The target is a bacterial TfoX N-terminal domain-containing protein: MAKVKLSYDQIAEKMVQKYEDVDHGKMMSSPALIHNNKVFAFYYGDSMVFKLGKDYDIKQHGEIKYEPLNPFKNKAPMLAWYVIGYDAVAQWDSLAEAAYKIMKEVFTADLKV

The starting binder is a nanobody, numbered sequentially along its chain: QVQLQESGGGLVQPGGSLRLSCAASGSGISPFEMGWYRQAPGKQREQVATIFFNGSTEYADSVKGRFTISRDNAKNTVYLQMNSLKPEDTAVYYCNAYVVVGGEELVNSWGQGTQVTVSS

All structures and binding changes here are computed predictions, not measurements.

## Variant 1

The binder's CDR1 residue Ile29 only grazes the target's Lys75. What does I29S do?

Result: The variant underperforms in silico, with no reliable binding pose. So faint a contact does not explain this; isoleucine may help shape the loop.

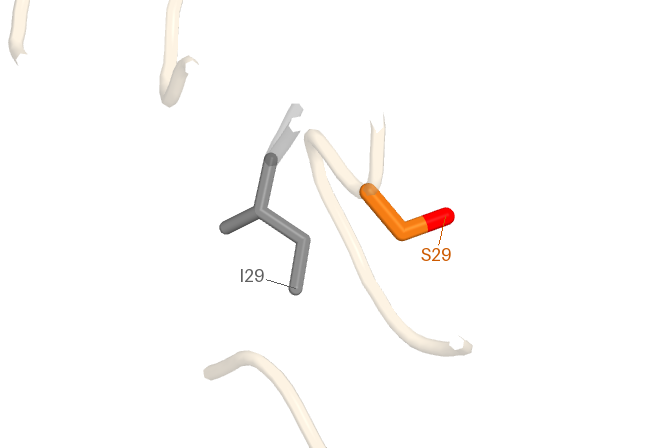
I29S, with no target residue near enough to draw; close-ups show old side chains in gray, new ones in orange and target residues in blue. Dashes in these pictures mark polar contacts in a single prediction; only those that persist from model to model count as bonds in the text.

## Variant 2

In CDR2, Phe52 rests against the target's Ser29. How does F52H fare?

Result: It is expected to hurt, and the complex cannot be confidently modelled. Histidine may be too polar for this packing role.

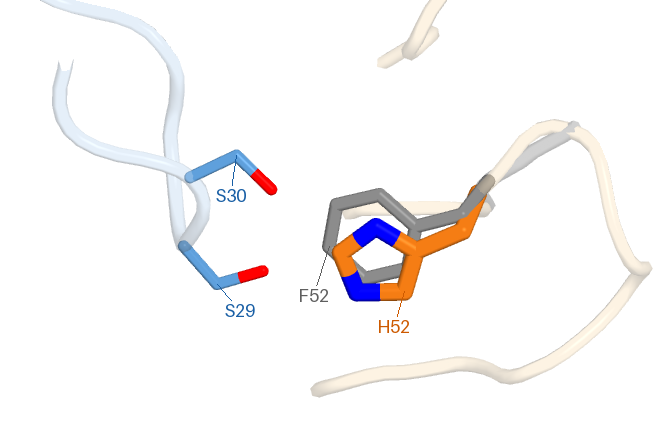
F52H overlaid on the earlier pose, with target Ser29 and Ser30.

## Variant 3

Glu105 in CDR3 lies against the target's Lys38 and forms a salt bridge with Lys51. What follows from shortening it with E105D?

Result: This variant outperforms the start in silico and becomes the working design. Asp105 bridges to both lysines, and binder Tyr98 gains contact with target Ile34. The shorter side chain probably places its charge better between the lysines.

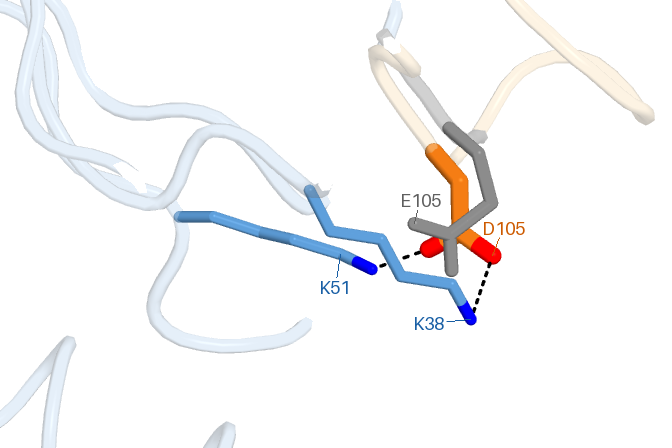
E105D with target Lys38 and Lys51.

## Variant 4

Glu33 in CDR1 touches the target's Met27 and hydrogen-bonds to the Met28 backbone, while Val107 in CDR3 brushes target Asn37 and Lys38. What about E33D with V107Q?

Result: The pair is expected to hurt greatly, leaving no dependable pose. Aspartate may fall short of the backbone, but either mutation could be responsible.

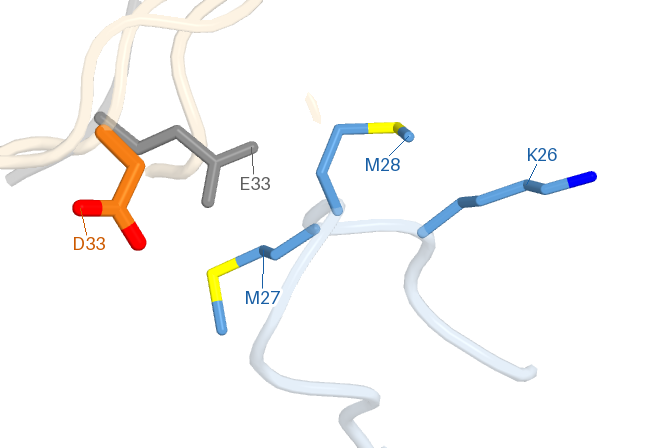
E33D overlaid on the earlier pose, with target Lys26, Met27 and Met28.

## Variant 5

Tyr98 in CDR3 contacts the target's Lys26, Met27, Ile34 and Val39 and hydrogen-bonds to the Lys26 backbone. What does Y98Q do?

Result: It underperforms by a wide margin in silico, and its placement is uncertain. Glutamine can hydrogen-bond, but probably covers this largely hydrophobic patch poorly.

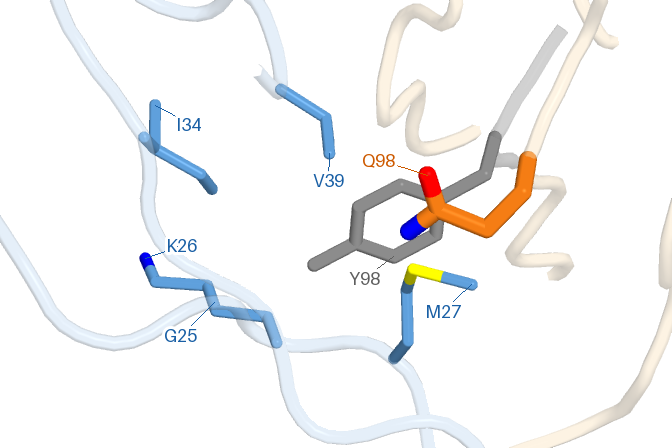
Y98Q with target Lys26, Met27, Ile34 and Val39.

## Variant 6

The binder's Glu33 engages target Met27 and the Met28 backbone, and Phe52 now touches target Met28 and Ser29. How do E33G and F52Y fare together?

Result: They are expected to hurt, and no convincing pose emerges. Glycine removes the hydrogen-bonding side chain and tyrosine adds a hydroxyl; their effects cannot be separated.

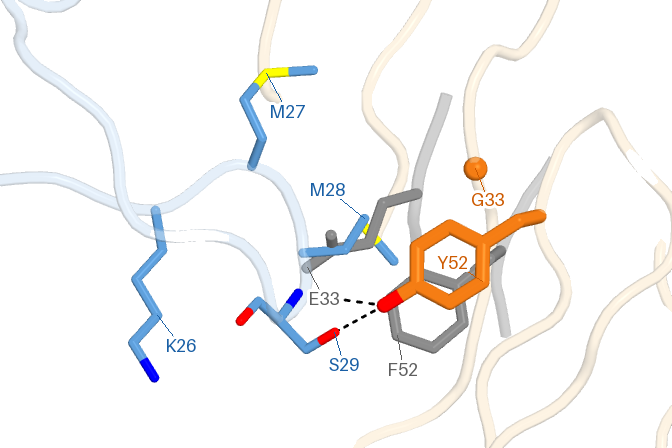
E33G and F52Y with target Lys26, Met27, Met28 and Ser29.

## Variant 7

The binder's Asp105 pairs with target Lys38 and Lys51. What happens with D105Y?

Result: The variant heavily underperforms in silico, without a trustworthy pose. A bulky, neutral ring cannot form either salt bridge, which likely accounts for the loss.

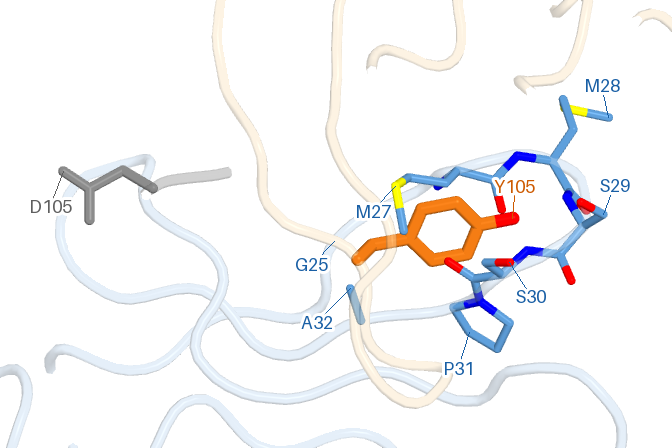
D105Y overlaid on the earlier pose, with target residues including Met27, Met28 and Ser29.

## Variant 8

The binder's Tyr98 spans target Lys26, Met27, Ile34 and Val39, bonding to the Lys26 backbone. How does Y98I compare?

Result: It is expected to hurt, though a pose is retained. Ile98 reaches only Met27. The binder's Phe32 and Phe53 gain contacts, but its Tyr37 loses a hydrogen bond to target Lys26, and its Ser30 and Glu33 lose packing. Isoleucine is hydrophobic, but branching near the backbone may fit poorly here.

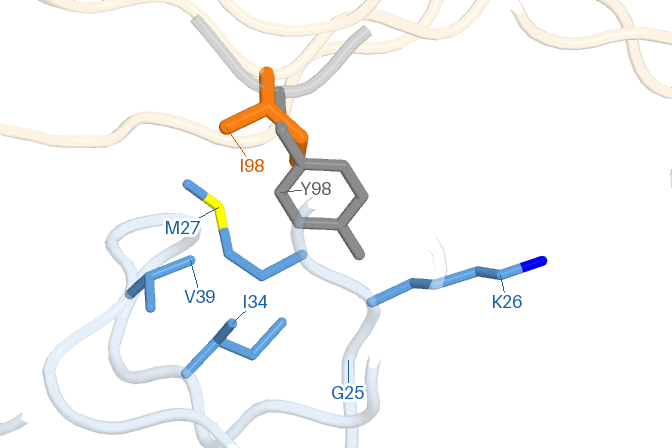
Y98I with target Lys26, Met27, Ile34 and Val39.

## Variant 9

Val100 in CDR3 nestles against the target's Phe72 and Met78. What is the effect of V100P?

Result: A large predicted loss follows, with no reliable pose. Proline restricts the backbone and removes its amide hydrogen, so it may distort CDR3.

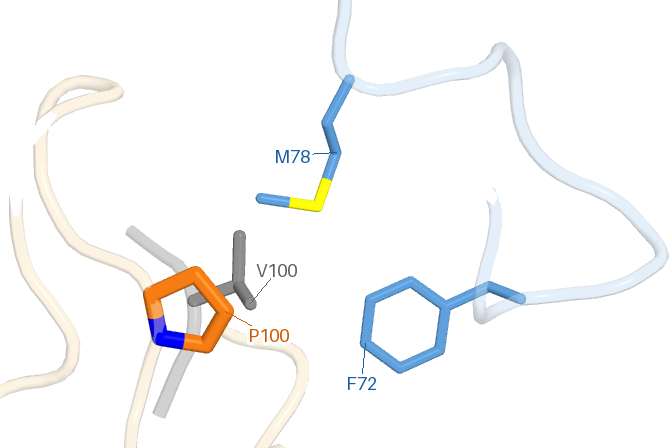
V100P overlaid on the earlier pose, with target Phe72 and Met78.

## Variant 10

Y98H puts a different ring where the binder's tyrosine meets target Lys26, Met27, Ile34 and Val39. How does it do?

Result: Histidine underperforms sharply in silico, and the binding mode is unresolved. As with glutamine, polarity seems a poor match for this patch.

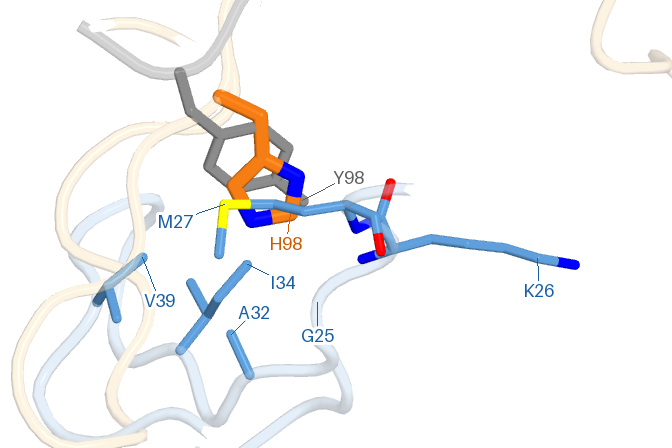
Y98H overlaid on the earlier pose, with target Lys26, Met27, Ile34 and Val39.

## Variant 11

Glu104 in CDR3 leans on the target's Lys51, and its backbone hydrogen-bonds to Trp81. What does E104D change?

Result: It is expected to help and joins Asp105 in the working design. Asp104 keeps the Trp81 bond and forms a salt bridge with Lys51, probably because the shorter chain positions its charge better. Binder Glu33 also gains hydrogen bonds to target Ser29, while Tyr98 loses touch with target Ile34.

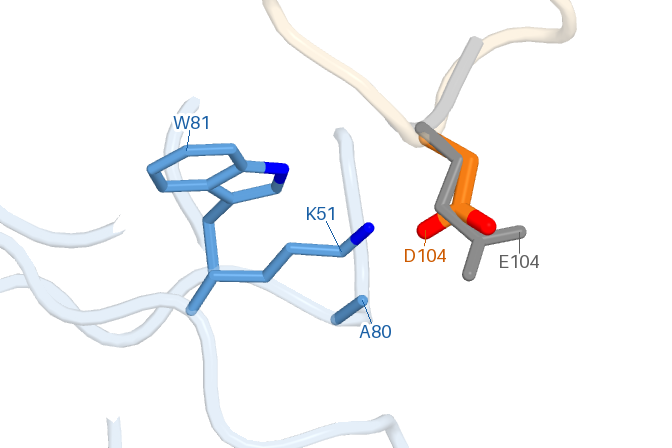
E104D with target Lys51, Ala80 and Trp81.

## Variant 12

Pro31 in CDR1 makes only glancing contact with the target's Phe72. Does P31I matter?

Result: It performs about the same in silico and is not kept. Ile31 also just skims Phe72, suggesting that this position contributes little.

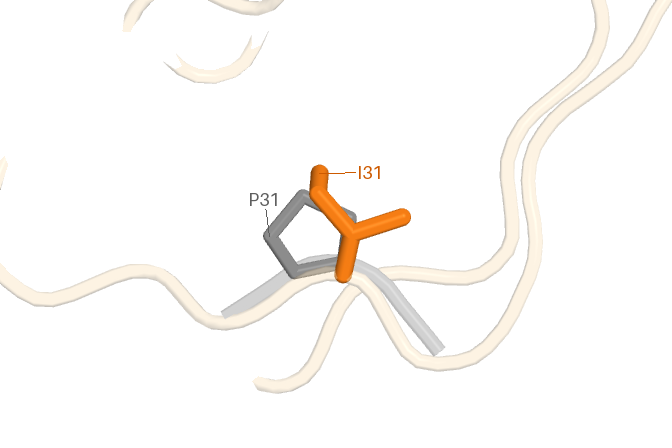
P31I, with no target residue near enough to draw.

## Variant 13

The binder's Ser30, in CDR1, touches target Phe72 and hydrogen-bonds to Lys75, while Phe52 lies against target Met28 and Ser29. What comes of S30G with F52L?

Result: Together they are expected to hurt severely, and the pose becomes uncertain. Glycine lacks serine's hydroxyl and may loosen CDR1, but this variant isolates neither mutation.

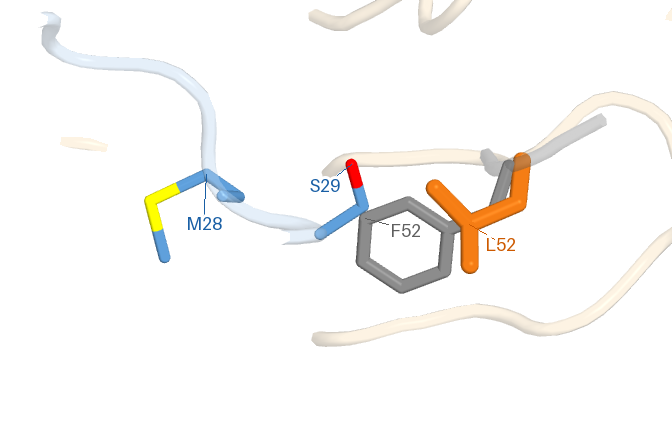
F52L overlaid on the earlier pose, with target Met28 and Ser29.

## Variant 14

Phe32 in CDR1 sits against the target's Met27 and Pro71. How does F32L fare?

Result: It underperforms in silico. Leu32 keeps both contacts and adds target Met28 and Phe72, but binder Glu33 and Tyr37 lose hydrogen bonds to target Ser29 and Lys26, respectively. The ring may hold the binder in a position that supports those bonds.

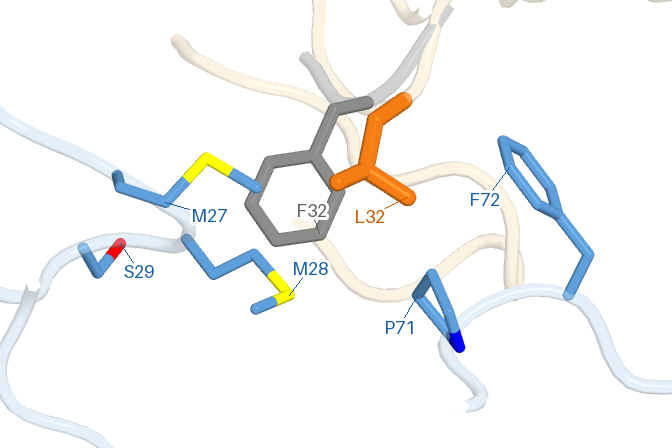
F32L with target Met27, Met28, Pro71 and Phe72.

## Variant 15

Leu106 in CDR3 contacts the target's Met27, Val39 and Trp81 and pairs backbone to backbone with Val39. What does L106K do?

Result: The mutation is expected to hurt a great deal, with no credible pose. It likely forces a positive charge into a hydrophobic site near the target's own lysines.

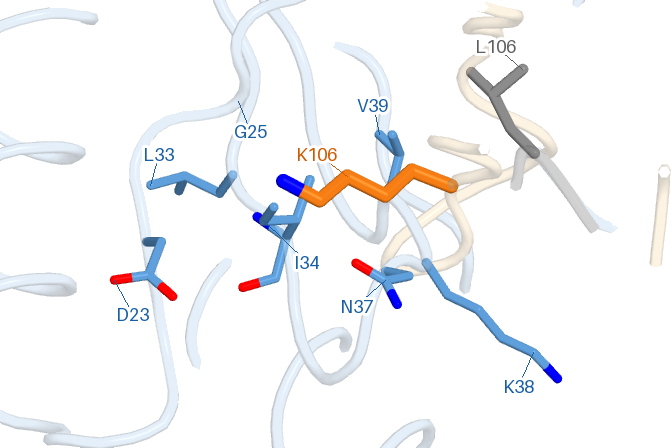
L106K overlaid on the earlier pose, with target Ile34, Asn37, Lys38 and Val39.

## Variant 16

The binder's Phe52 touches target Met28 and Ser29. Its Tyr98 contacts target Lys26, Met27 and Val39 and bonds to the backbones of the first two. How do F52L and Y98L fare together?

Result: The pair far outperforms the working design in silico, and both are carried forward. Leu52 touches Ser29, while Leu98 meets Met27 and Val39 without tyrosine's hydrogen bonds. Binder Phe32 trades target Met27 for Phe42 and Tyr44.

Smaller hydrophobic side chains may let the surfaces settle together, with leucine reaching Val39 where isoleucine did not. Neither mutation was tested alone, so the credit cannot be divided.

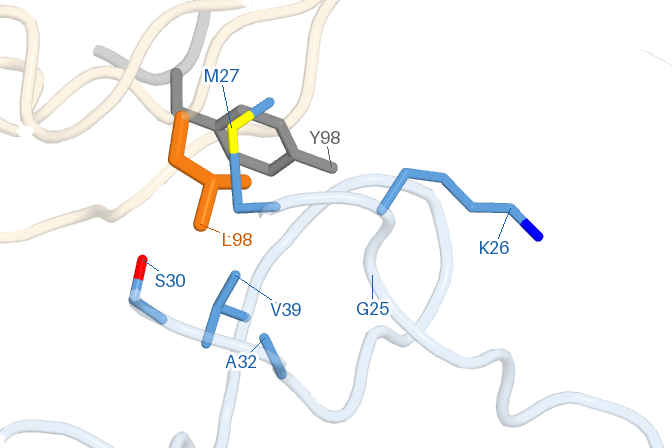
Y98L with target Lys26, Met27 and Val39.

## Variant 17

The binder's Glu33 now touches target Met27 and hydrogen-bonds to target Ser29 and Ser30, while Asp105 bridges Lys38 and Lys51. What about E33N with D105E?

Result: This combination is expected to hurt substantially. Asn33 merely grazes target Met28 and Ser30. Glu105 keeps its salt bridge to Lys38, but neither it nor Asp104 bridges to Lys51. Both mutations plausibly contribute, since polar contacts vanish at both sites.

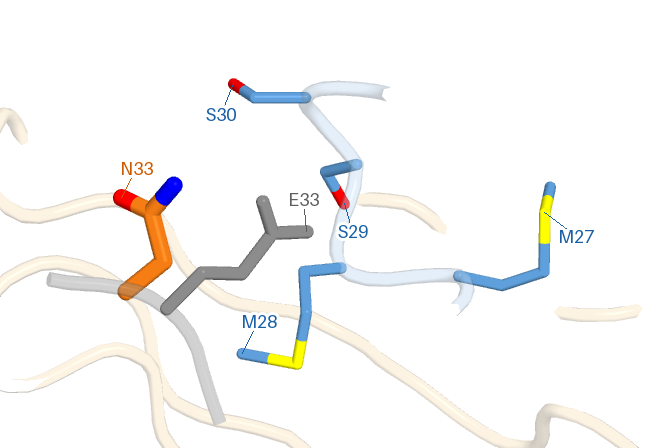
E33N with target Met27, Met28, Ser29 and Ser30.

## What the predictions favor

The best design is variant 16, which carries F52L, Y98L, E104D and E105D and far outperforms the start in silico: QVQLQESGGGLVQPGGSLRLSCAASGSGISPFEMGWYRQAPGKQREQVATILFNGSTEYADSVKGRFTISRDNAKNTVYLQMNSLKPEDTAVYYCNALVVVGGDDLVNSWGQGTQVTVSS

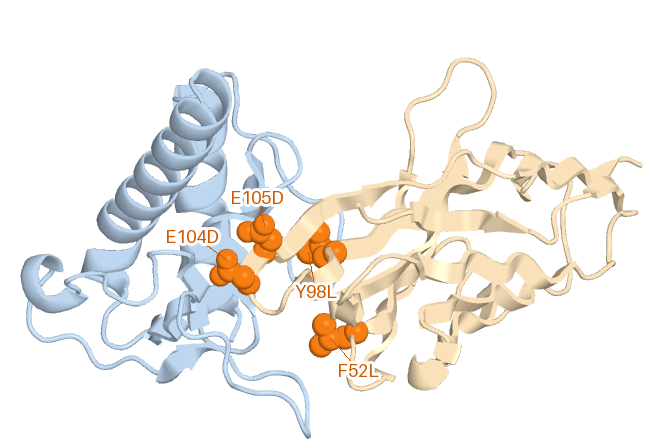
The final complex, with the target in pale blue, the binder in pale orange and side chains that differ from the start as orange spheres.

The predictions favor short acidic side chains at binder positions 104 and 105, facing the target's Lys38 and Lys51. Beside them, they favor hydrophobic packing: Leu106 against target Val39, Phe42 and Trp81, Val100 against Phe72 and Met78, and Leu98 against Met27 and Val39. Leu98 is supported only together with Leu52, which touches target Ser29.

In CDR1, they favor Phe32 against target Phe42, Tyr44 and Pro71, and keeping Ile29 despite its minimal contact. Glu33, bonded to the target's Ser29–Ser30 loop, and the binder's own Ser30, bonded to Lys75, also seem worth keeping, though each was changed only alongside another mutation. Position 31 accepts isoleucine without benefit.

The models disfavor histidine at 52, polar side chains or isoleucine at 98, proline at 100, a bulky neutral residue at 105 and lysine at 106.